Student: One feature of this target catches my eye: a phenylalanine exposed on its surface, where a binder can reach it. The target is the dinitrogenase iron-molybdenum cofactor biosynthesis protein from Hippea, possibly just one domain of it. The binder is a nanobody.
Target sequence: MIRVAMPIEDDRLCEHFGHAPKFAFFDIEDGKVTSTQIEPSPEHYEGSFPQWIKEKGADAVIVAGIGPKAKELFESFGIKVISNAIPKDARELIEDFIANRLDLSYQEVCDHEHHHGHHH
Starting nanobody: QVQLQESGGGLVQAGGSLRLSCAASGNISSSDAMGWYRQAPGKERELVAGITGDGSTYYADSVKGRFTISRDNAKNTVYLQMNSLKPEDTAVYYCAVFRLGFINRFFPPSYWGQGTQVTVSS

Backbone model:
């Protein structure tokens, strides 16, 4: 069995990992999803989401956009980060993952927010 | 544990065909997925084809339409029929087992075979 986490809003993959109101946890056994658990995100502060996901026993996380600090934490925990997934229905994404057809061509269109951080 | 024994490799001329076999023994389940990787000289191993316990298949784009994977669950054996072979198909071919029951490029297989050489001459 492996457990895969996804940041979600309205059953869809969030564009931004750190802004997700909820996470879906999919348990996969024998090539099938055997459990789906949806949980509200914990209080957000630096490192809180990766630590919480580790405590939930996730083996991988599928995201669209993710910051370098969060990615580094996941890697230090031995949790595989699968980034640049297309923001769409989470159930479709987990089936694409199982079928080895996951599309990782997403590019975050909000790069502009980083360029304007100097006045905040 | 699981032991994997490949056979059927060899030398063949371009345009020819080979059929690889891999017999699995030990603690293996019909729900395990099986597949083939290949490693060309100086390159990393790449997933070529895979098949789940229920018969769902995966093929790399480079082999679609030329290679066919199949399995015999009664014998715990997976086959790779390789047609229209090209010199770039030259590699060591490795059988693999996936305990997760699916073929996925993000997680390595659980067990590897010893490999069998396939050489395609021009």
């Amino acid at each position: 069995m492996i457990r895969v986490a996804m940041p979600i809003e309205d059953d869809r993959l969030c564009e931004h990992f750190g802004h997700a109101p909820k996470f879906a946890f999919f348990d996969i056994e024998d090539g099938k999803v055997t459990s789906t658990q949806i949980e509200p995100s914990p209080e957000h502060y630096e490192g809180s989401f990766p630590q919480w996901i580790k405590e939930k026993g996730a083996d991988a996380v599928i995201v669209a956009g993710i910051g370098p600090k969060a990615k580094e934490l996941f890697e230090s925990f031995g949790i595989k980060v699968i980034s640049n997934a297309i923001p769409k229905d989470a159930r479709e994404l987990i089936e694409d993952f199982i079928a080895n057809r996951l599309d990782l061509s997403y590019q975050e269109v909000c790069d502009h927010e980083h360029h304007h951080g100097h006045h905040h | 544990q699981v032991q994997l024994q490949e056979s059927g490799g060899g030398l063949v001329q371009a345009g020819g065909s080979l059929r690889l076999s891999c017999a699995a023994s030990g603690n293996i389940s019909s729900s395990d997925a099986m597949g083939w990787y290949r490693q060309a000289p100086g390159k990393e191993r790449e997933l070529v084809a895979g098949i789940t316990g229920d018969g769902s298949t995966y093929y790399a784009d480079s082999v679609k339409g030329r290679f066919t994977i199949s399995r015999d669950n009664a014998k715990n054996t997976v086959y790779l029929q390789m047609n229209s072979l090209k010199p770039e198909d030259t590699a060591v071919y490795y059988c693999a087992v996936f305990r997760l029951g699916f073929i996925n490029r993000f997680f390595p297989p659980s067990y590897w075979g010893q490999g069998t050489q396939v050489t395609v001459s021009s």
What surrounds that phenylalanine?

Tutor: It is the target's Phe97. Nearby lie greasy Ile2, Ile28, Ile82 and Leu104, with a more polar edge at Asn100, Arg101 and Asp30. In the starting model, the binder's CDR3 supplies most of the contacts: Phe102, Asn104, Phe106 and Phe107 all touch Phe97. Residues are numbered sequentially along each chain, not by an antibody scheme. Everything here, structures and outcomes alike, is computed; no assay has tested any of it.

Student: Start with Leu100→Asn in CDR3. What happens to binding?

Tutor: It likely goes down, so the starting design remains the working design. Leu100 lies against the target's Ile2, while its backbone hydrogen-bonds with the backbone of Asp30 and Gly31. Asn100 keeps all of that, and the one listed loss is binder Arg105's packing against target Asn100. Perhaps a bulky polar amide is a poor neighbour for Ile2, but the contacts alone don't settle it.

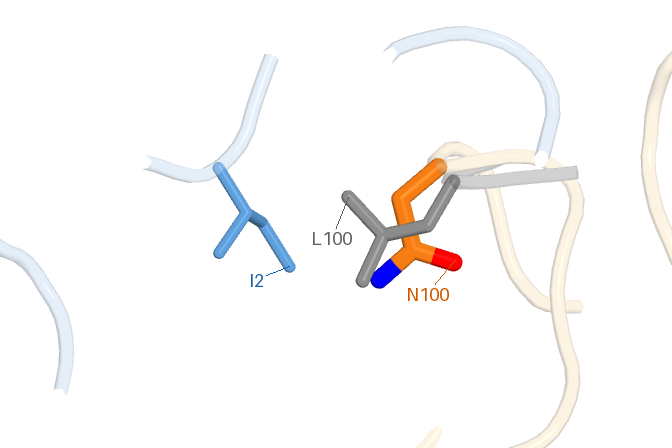
Leu100→Asn beside the target's Ile2, with the old side chain in gray, the new one in orange and the target in blue. The close-ups each come from a single predicted structure, whose polar contacts are dashed; a bond that most other predictions lack is treated as absent in the text.

Student: Next is Phe106→Tyr, also in CDR3. Beneficial, detrimental or neutral?

Tutor: Detrimental, by prediction, and it is not kept. Phe106 sits among Ile82, Phe97 and Leu104, and its backbone bonds to Lys80. Tyr106 gives up that backbone bond but reaches Asn100 and Leu102 too, with a side-chain hydrogen bond to Leu102's backbone. Elsewhere, Ser31 loses its packing on Asp30, Leu100 its bond with Gly31, and Arg105 its side-chain bond to Asn100. Those losses may outweigh the local gains.

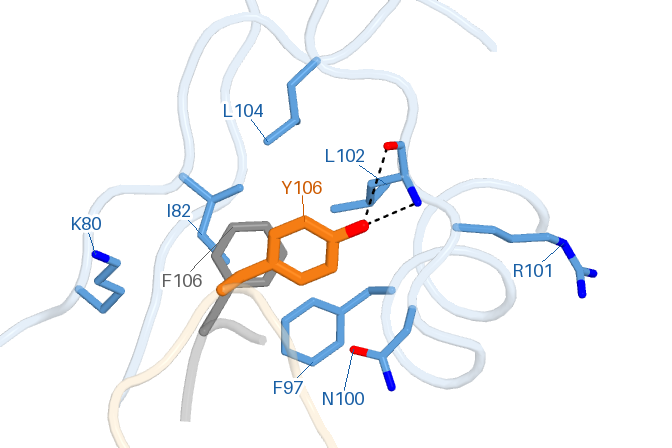
Phe106→Tyr with the target's Lys80, Ile82, Phe97, Asn100, Arg101, Leu102 and Leu104.

Student: Arg105→Ser, the neighbouring position. Is this a stronger binder than the working design, or a weaker one?

Tutor: Neither; the two are expected to bind about equally, and the working design stays. Arg105 stacks against target Asn100 and hydrogen-bonds to it through both backbone and side chain, with another side-chain bond to Leu102's backbone. Ser105 keeps both bonds to Asn100 but loses the rest. A small hydroxyl can still hydrogen-bond, which may be why so little changes.

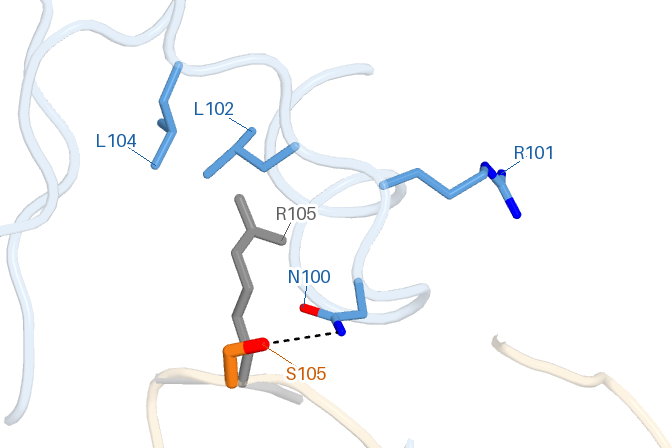
Arg105→Ser with the target's Asn100, Arg101, Leu102 and Leu104.

Student: Moving to CDR2, would you expect Thr57→Tyr to destabilise the complex?

Tutor: Yes, the complex is likely destabilised, and the swap is dropped. Thr57 only grazes the target's Arg101, and Tyr57 has no lasting contact at all. Arg105 gains a side-chain bond to Asn100's backbone, evidently without rescuing the design. A large aromatic ring with no partner may simply be a burden here.

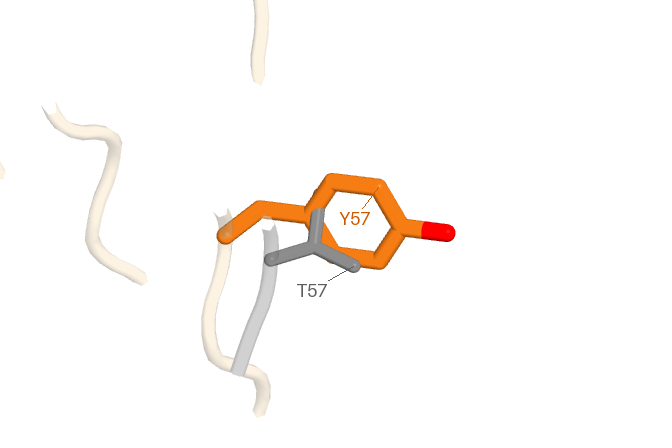
Thr57→Tyr, with no target residue close enough to be drawn.

Student: One position along is Tyr58→Trp. Does it strengthen the binder's hold on the target?

Tutor: Yes, the models predict stronger binding, so Trp58 joins the working design. Tyr58 rests against target Asn100. Trp58 covers Arg101 as well, and its side chain hydrogen-bonds to Asn100's backbone; next door, Thr57's backbone bonds to Arg101. The likely advantage is a larger aromatic surface that can also hydrogen-bond.

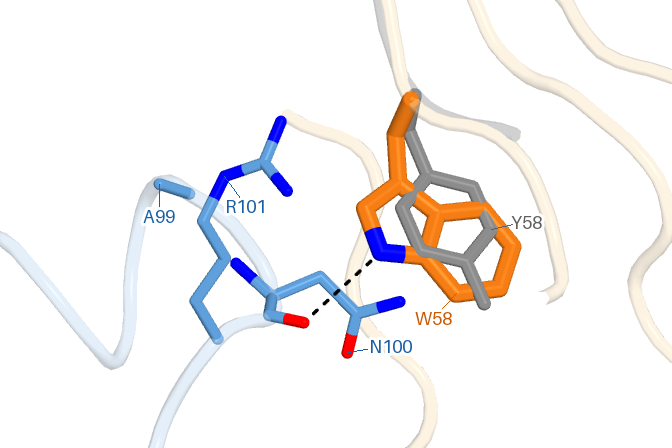
Tyr58→Trp with the target's Ala99, Asn100 and Arg101.

Student: With Trp58 in place, try Phe106→Tyr again. Is binding impaired?

Tutor: Yes, and by a wide margin in the prediction; Phe106 stays. In this working design it fits against Ile82, Phe97 and Leu104. With Tyr106, the modelling settles on no reliable placement of the binder, so there are no contacts to compare and no explanation to draw from them.

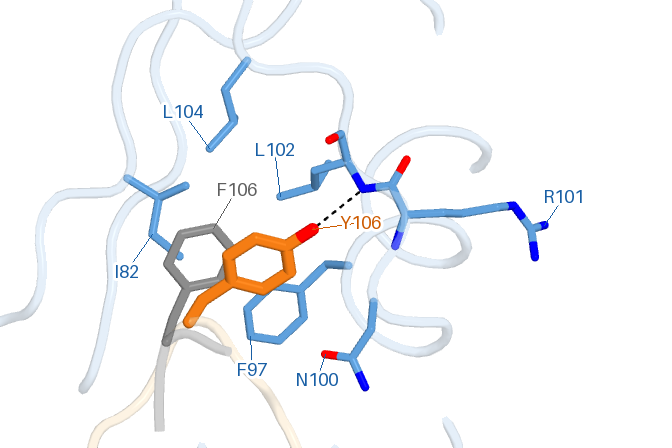
Phe106→Tyr in the Trp58 design, with the target's Ile82, Phe97, Asn100, Arg101, Leu102 and Leu104.

Student: Back to position 100, with Leu100→Ser. What happens to binding?

Tutor: It likely stays put, and Leu100 is retained. Ser100 loses the contact with Ile2 but keeps the backbone bonds with Asp30 and Gly31. Unlike the Asn tried here earlier, Ser is small, so it may withdraw from Ile2 without pressing a bulky polar group against it.

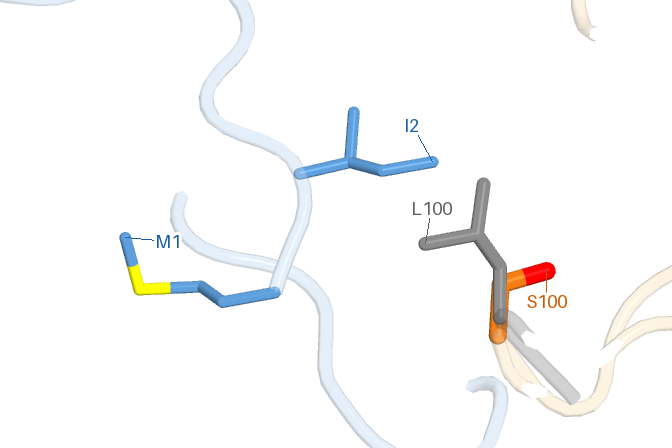
Leu100→Ser with the target's Met1 and Ile2.

Student: Now three swaps at once: Gly53→Ser in CDR2, with Phe98→Asn and Phe106→Tyr in CDR3. Which label fits?

Tutor: Beneficial, as predicted, and all three enter the working design. Positions 53 and 98 have no steady target contact before or after. Tyr106 now touches Ile82, Phe97, Asn100, Leu102 and Leu104, and its side chain bonds to Asn100 and to the backbones of Arg101 and Leu102. Arg105 gains a side-chain bond to Asn100's backbone, while Thr57 loses its bond to Arg101. Tyr106 fared poorly in both solo trials, so its companions may matter, but nothing here separates their shares.

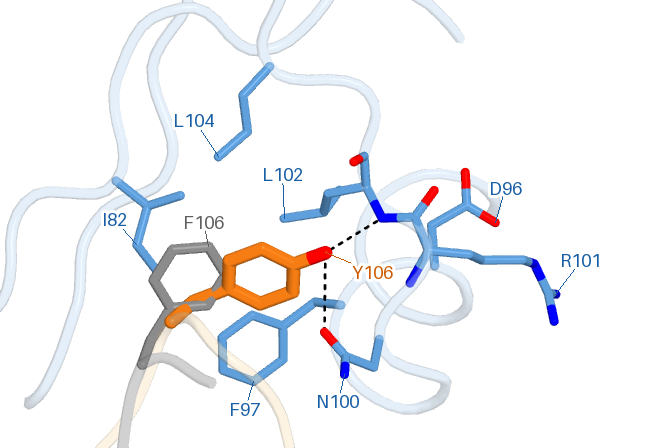
Phe106→Tyr from the triple swap, with the target's Ile82, Asp96, Phe97, Asn100, Arg101, Leu102 and Leu104.

Student: Trp58→Gln, then. Stronger or weaker than the working design?

Tutor: Weaker, according to the models, so Trp58 stays. Gln58 still lies against Asn100, but Tyr106 loses its side-chain bond to that residue. Gln also lacks an aromatic face, which probably makes it a thinner cover for this edge.

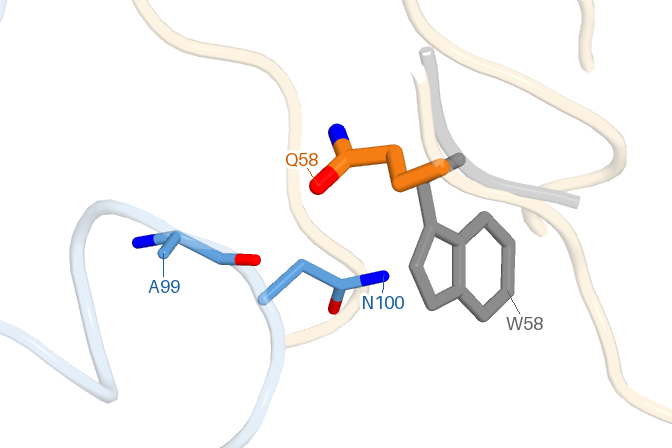
Trp58→Gln with the target's Ala99 and Asn100.

Student: Would Tyr106→Asp destabilise the complex?

Tutor: Yes, severely, if the prediction holds; Tyr106 remains. Asp106 touches only Ile82, losing the other four neighbours and every side-chain hydrogen bond. Phe102 also comes away from Ile2. A short, charged side chain is likely a poor match for this largely greasy pocket.

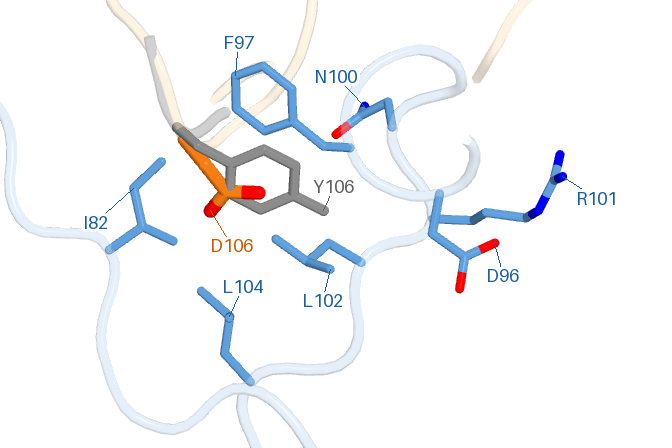
Tyr106→Asp with the target's Ile82, Asp96, Phe97, Asn100, Arg101, Leu102 and Leu104.

Student: Another triple: Ser31→His in CDR1, with Leu100→Trp and Phe102→Leu in CDR3. Does it strengthen the hold?

Tutor: No, binding is predicted to get far weaker, and none of the three is kept. His31 brushes Asp30 much as Ser31 does. Trp100 swaps Met1 for Ile28 and Phe97 while keeping Ile2. Leu102 holds Ile98 but loses Ile2, Ile28 and Phe97, and Phe107 also lets go of Phe97. Losing an aromatic ring at 102 could well hurt, though the trial cannot assign blame.

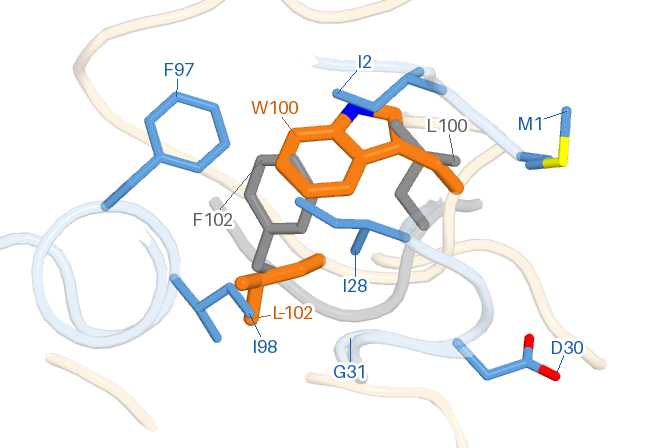
Leu100→Trp and Phe102→Leu with the target's Met1, Ile2, Ile28, Asp30, Gly31, Phe97 and Ile98.

Student: Tyr106→Met keeps a sizeable side chain. Is binding impaired?

Tutor: Yes, heavily, in the models, so the swap is rejected. Met106 still nestles against Ile82, Phe97, Leu102 and Leu104, but it loses Asn100 and all of Tyr106's side-chain hydrogen bonds. In this design, greasy contact alone appears not to be enough.

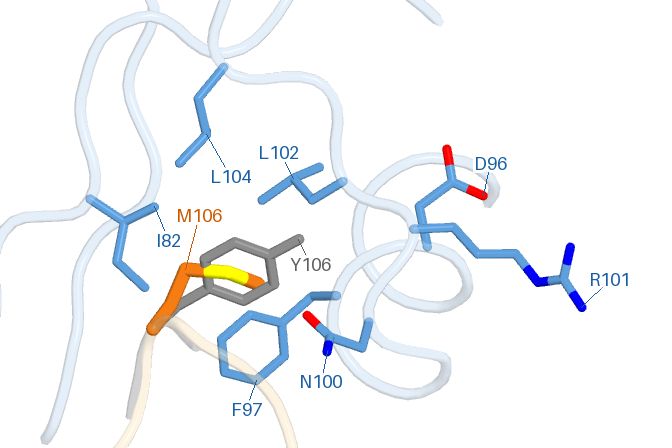
Tyr106→Met with the target's Ile82, Asp96, Phe97, Asn100, Arg101, Leu102 and Leu104.

Student: Gly101→Asn, in CDR3, adds a side chain near Asp30. What happens to binding?

Tutor: It likely goes down, and by a lot; Gly101 stays. Asn101 does gain a hydrogen bond and packing with Asp30, where Gly101 had only a glancing touch. But Phe102 loses Ile98, and Tyr106 loses its bond to Asn100. The added bulk may disturb its neighbours.

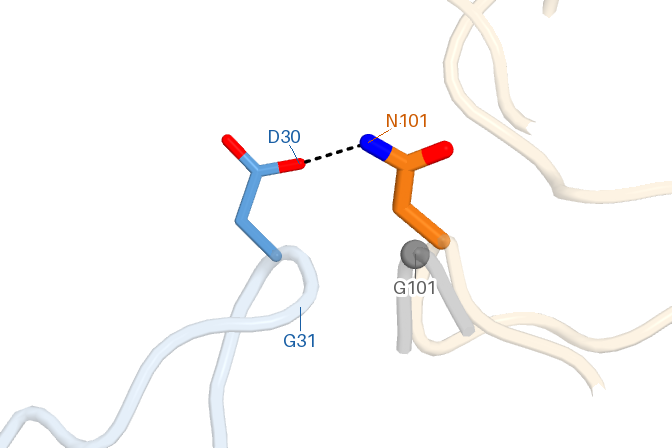
Gly101→Asn with the target's Asp30 and Gly31.

Student: Asn104→Asp is a small change in CDR3. Beneficial, detrimental or neutral?

Tutor: Detrimental, strongly so by prediction, and not adopted. Asn104's side chain bonds to Phe97's backbone and rests on Asn100; Asp104 merely skims both. Arg105 loses its backbone bond to Asn100 and its side-chain bond to that residue's backbone. The shapes are similar, so the new negative charge is the likely culprit.

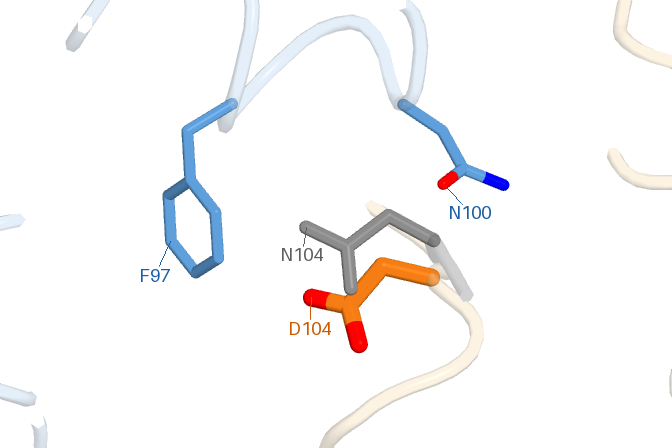
Asn104→Asp with the target's Phe97 and Asn100.

Student: Ser31→Asn, in CDR1. Stronger or weaker?

Tutor: Neither; predicted binding is equivalent, and Ser31 is kept. Both side chains make only slight contact with Asp30. One polar, uncharged group replaces another, which fits the lack of change.

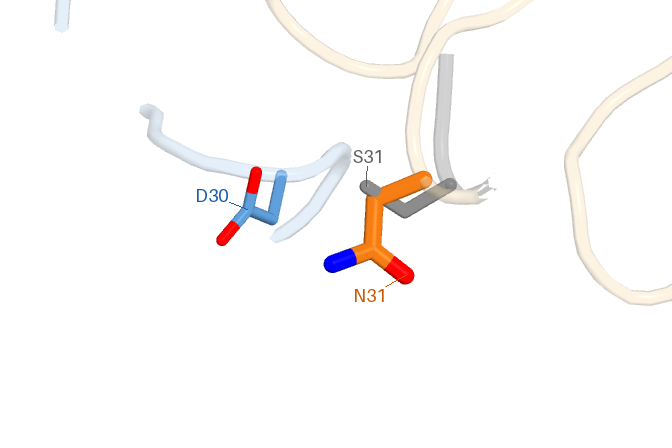
Ser31→Asn with the target's Asp30.

Student: Would Phe107→Tyr, in CDR3, destabilise the complex?

Tutor: No, the complex is likely stabilised, and Tyr107 enters the working design. Both rings touch the same residues: Ile2, Asp59, Ala60, Lys80 and Phe97. The contacts therefore don't explain the gain. A hydroxyl may suit the polar part of this patch, but no new hydrogen bond appears.

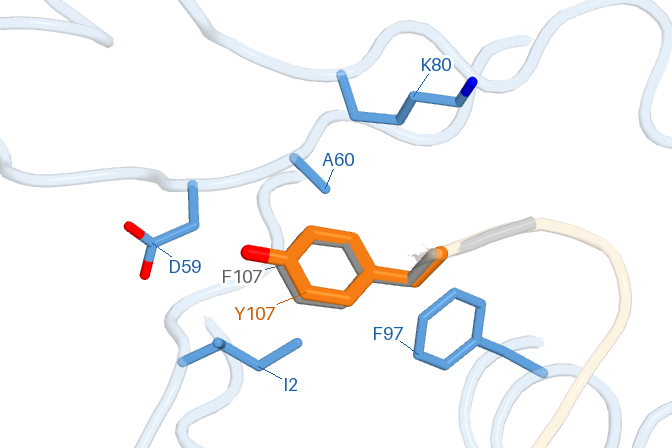
Phe107→Tyr with the target's Ile2, Asp59, Ala60, Lys80 and Phe97.

Student: Then Leu100→Ala, Tyr106→Phe and Tyr107→Glu together. Do they strengthen the hold?

Tutor: No, the prediction is far weaker binding, and all three are discarded. Ala100 loses Met1. Phe106 regains a backbone bond to Lys80 but loses Asn100 and the side-chain hydrogen bonds. Glu107 keeps only Ile2 and Phe97. Swapping an aromatic ring for a charge at 107 is a plausible cost, but the three effects can't be separated.

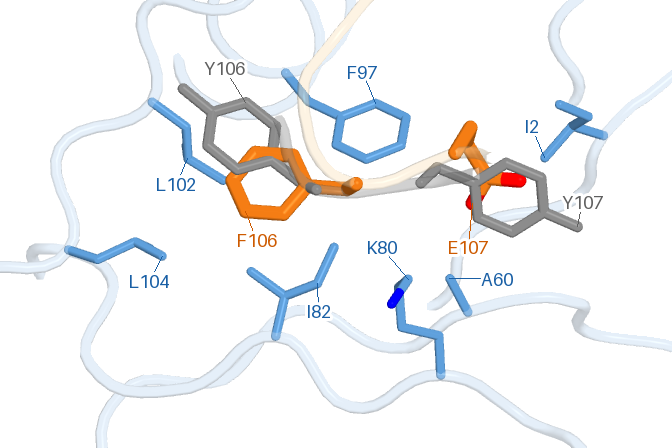
Tyr106→Phe and Tyr107→Glu with the target's Ile2, Ala60, Lys80, Ile82, Phe97, Leu102 and Leu104.

Student: So where does the working design end up?

Tutor: The overall best carries Ser53, Trp58, Asn98, Tyr106 and Tyr107, and is predicted to bind far better than the start.
Final nanobody: QVQLQESGGGLVQAGGSLRLSCAASGNISSSDAMGWYRQAPGKERELVAGITSDGSTWYADSVKGRFTISRDNAKNTVYLQMNSLKPEDTAVYYCAVNRLGFINRYYPPSYWGQGTQVTVSS

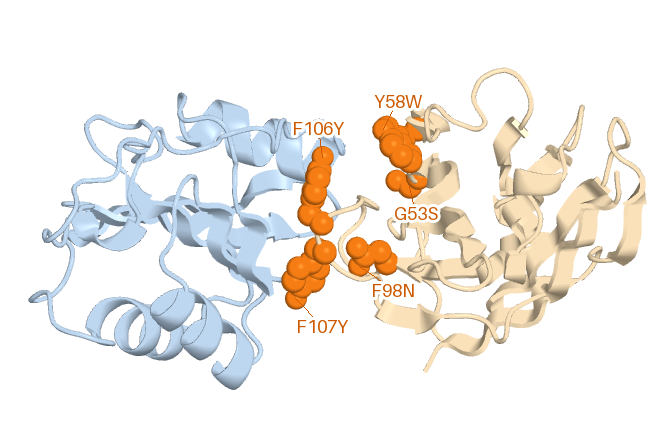
The whole final complex, target in pale blue and binder in pale orange, with the side chains that differ from the start as orange spheres.

Student: What does this target want from a binder?

Tutor: The predictions favor an aromatic CDR3 around Phe97, with polar groups where the surface turns polar. At 106, they favor tyrosine, which combines ring contacts with hydrogen bonds near Asn100, but only alongside Ser53 and Asn98; Asp and Met both fare far worse there. At 107, tyrosine edges past phenylalanine for reasons the contacts don't show. Phe102 spans Ile2, Ile28, Phe97 and Ile98, and is probably best left aromatic, though its only test came in a group.

At 58, a broad aromatic, tryptophan above all, suits Asn100. At 104, keep the neutral amide that bonds to Phe97's backbone. Position 100 tolerates Leu or Ser, but not Asn, while its backbone bonds to Asp30 and Gly31 persist throughout. Positions 31 and 105 look forgiving of small polar side chains, though Ser105 was tried only in the starting design.

Avoid a negative charge at 104 or 106, a side chain at Gly101, and a large ring at 57. And don't judge a swap by its contact count: Asn101 gains contacts and is still predicted to bind far worse.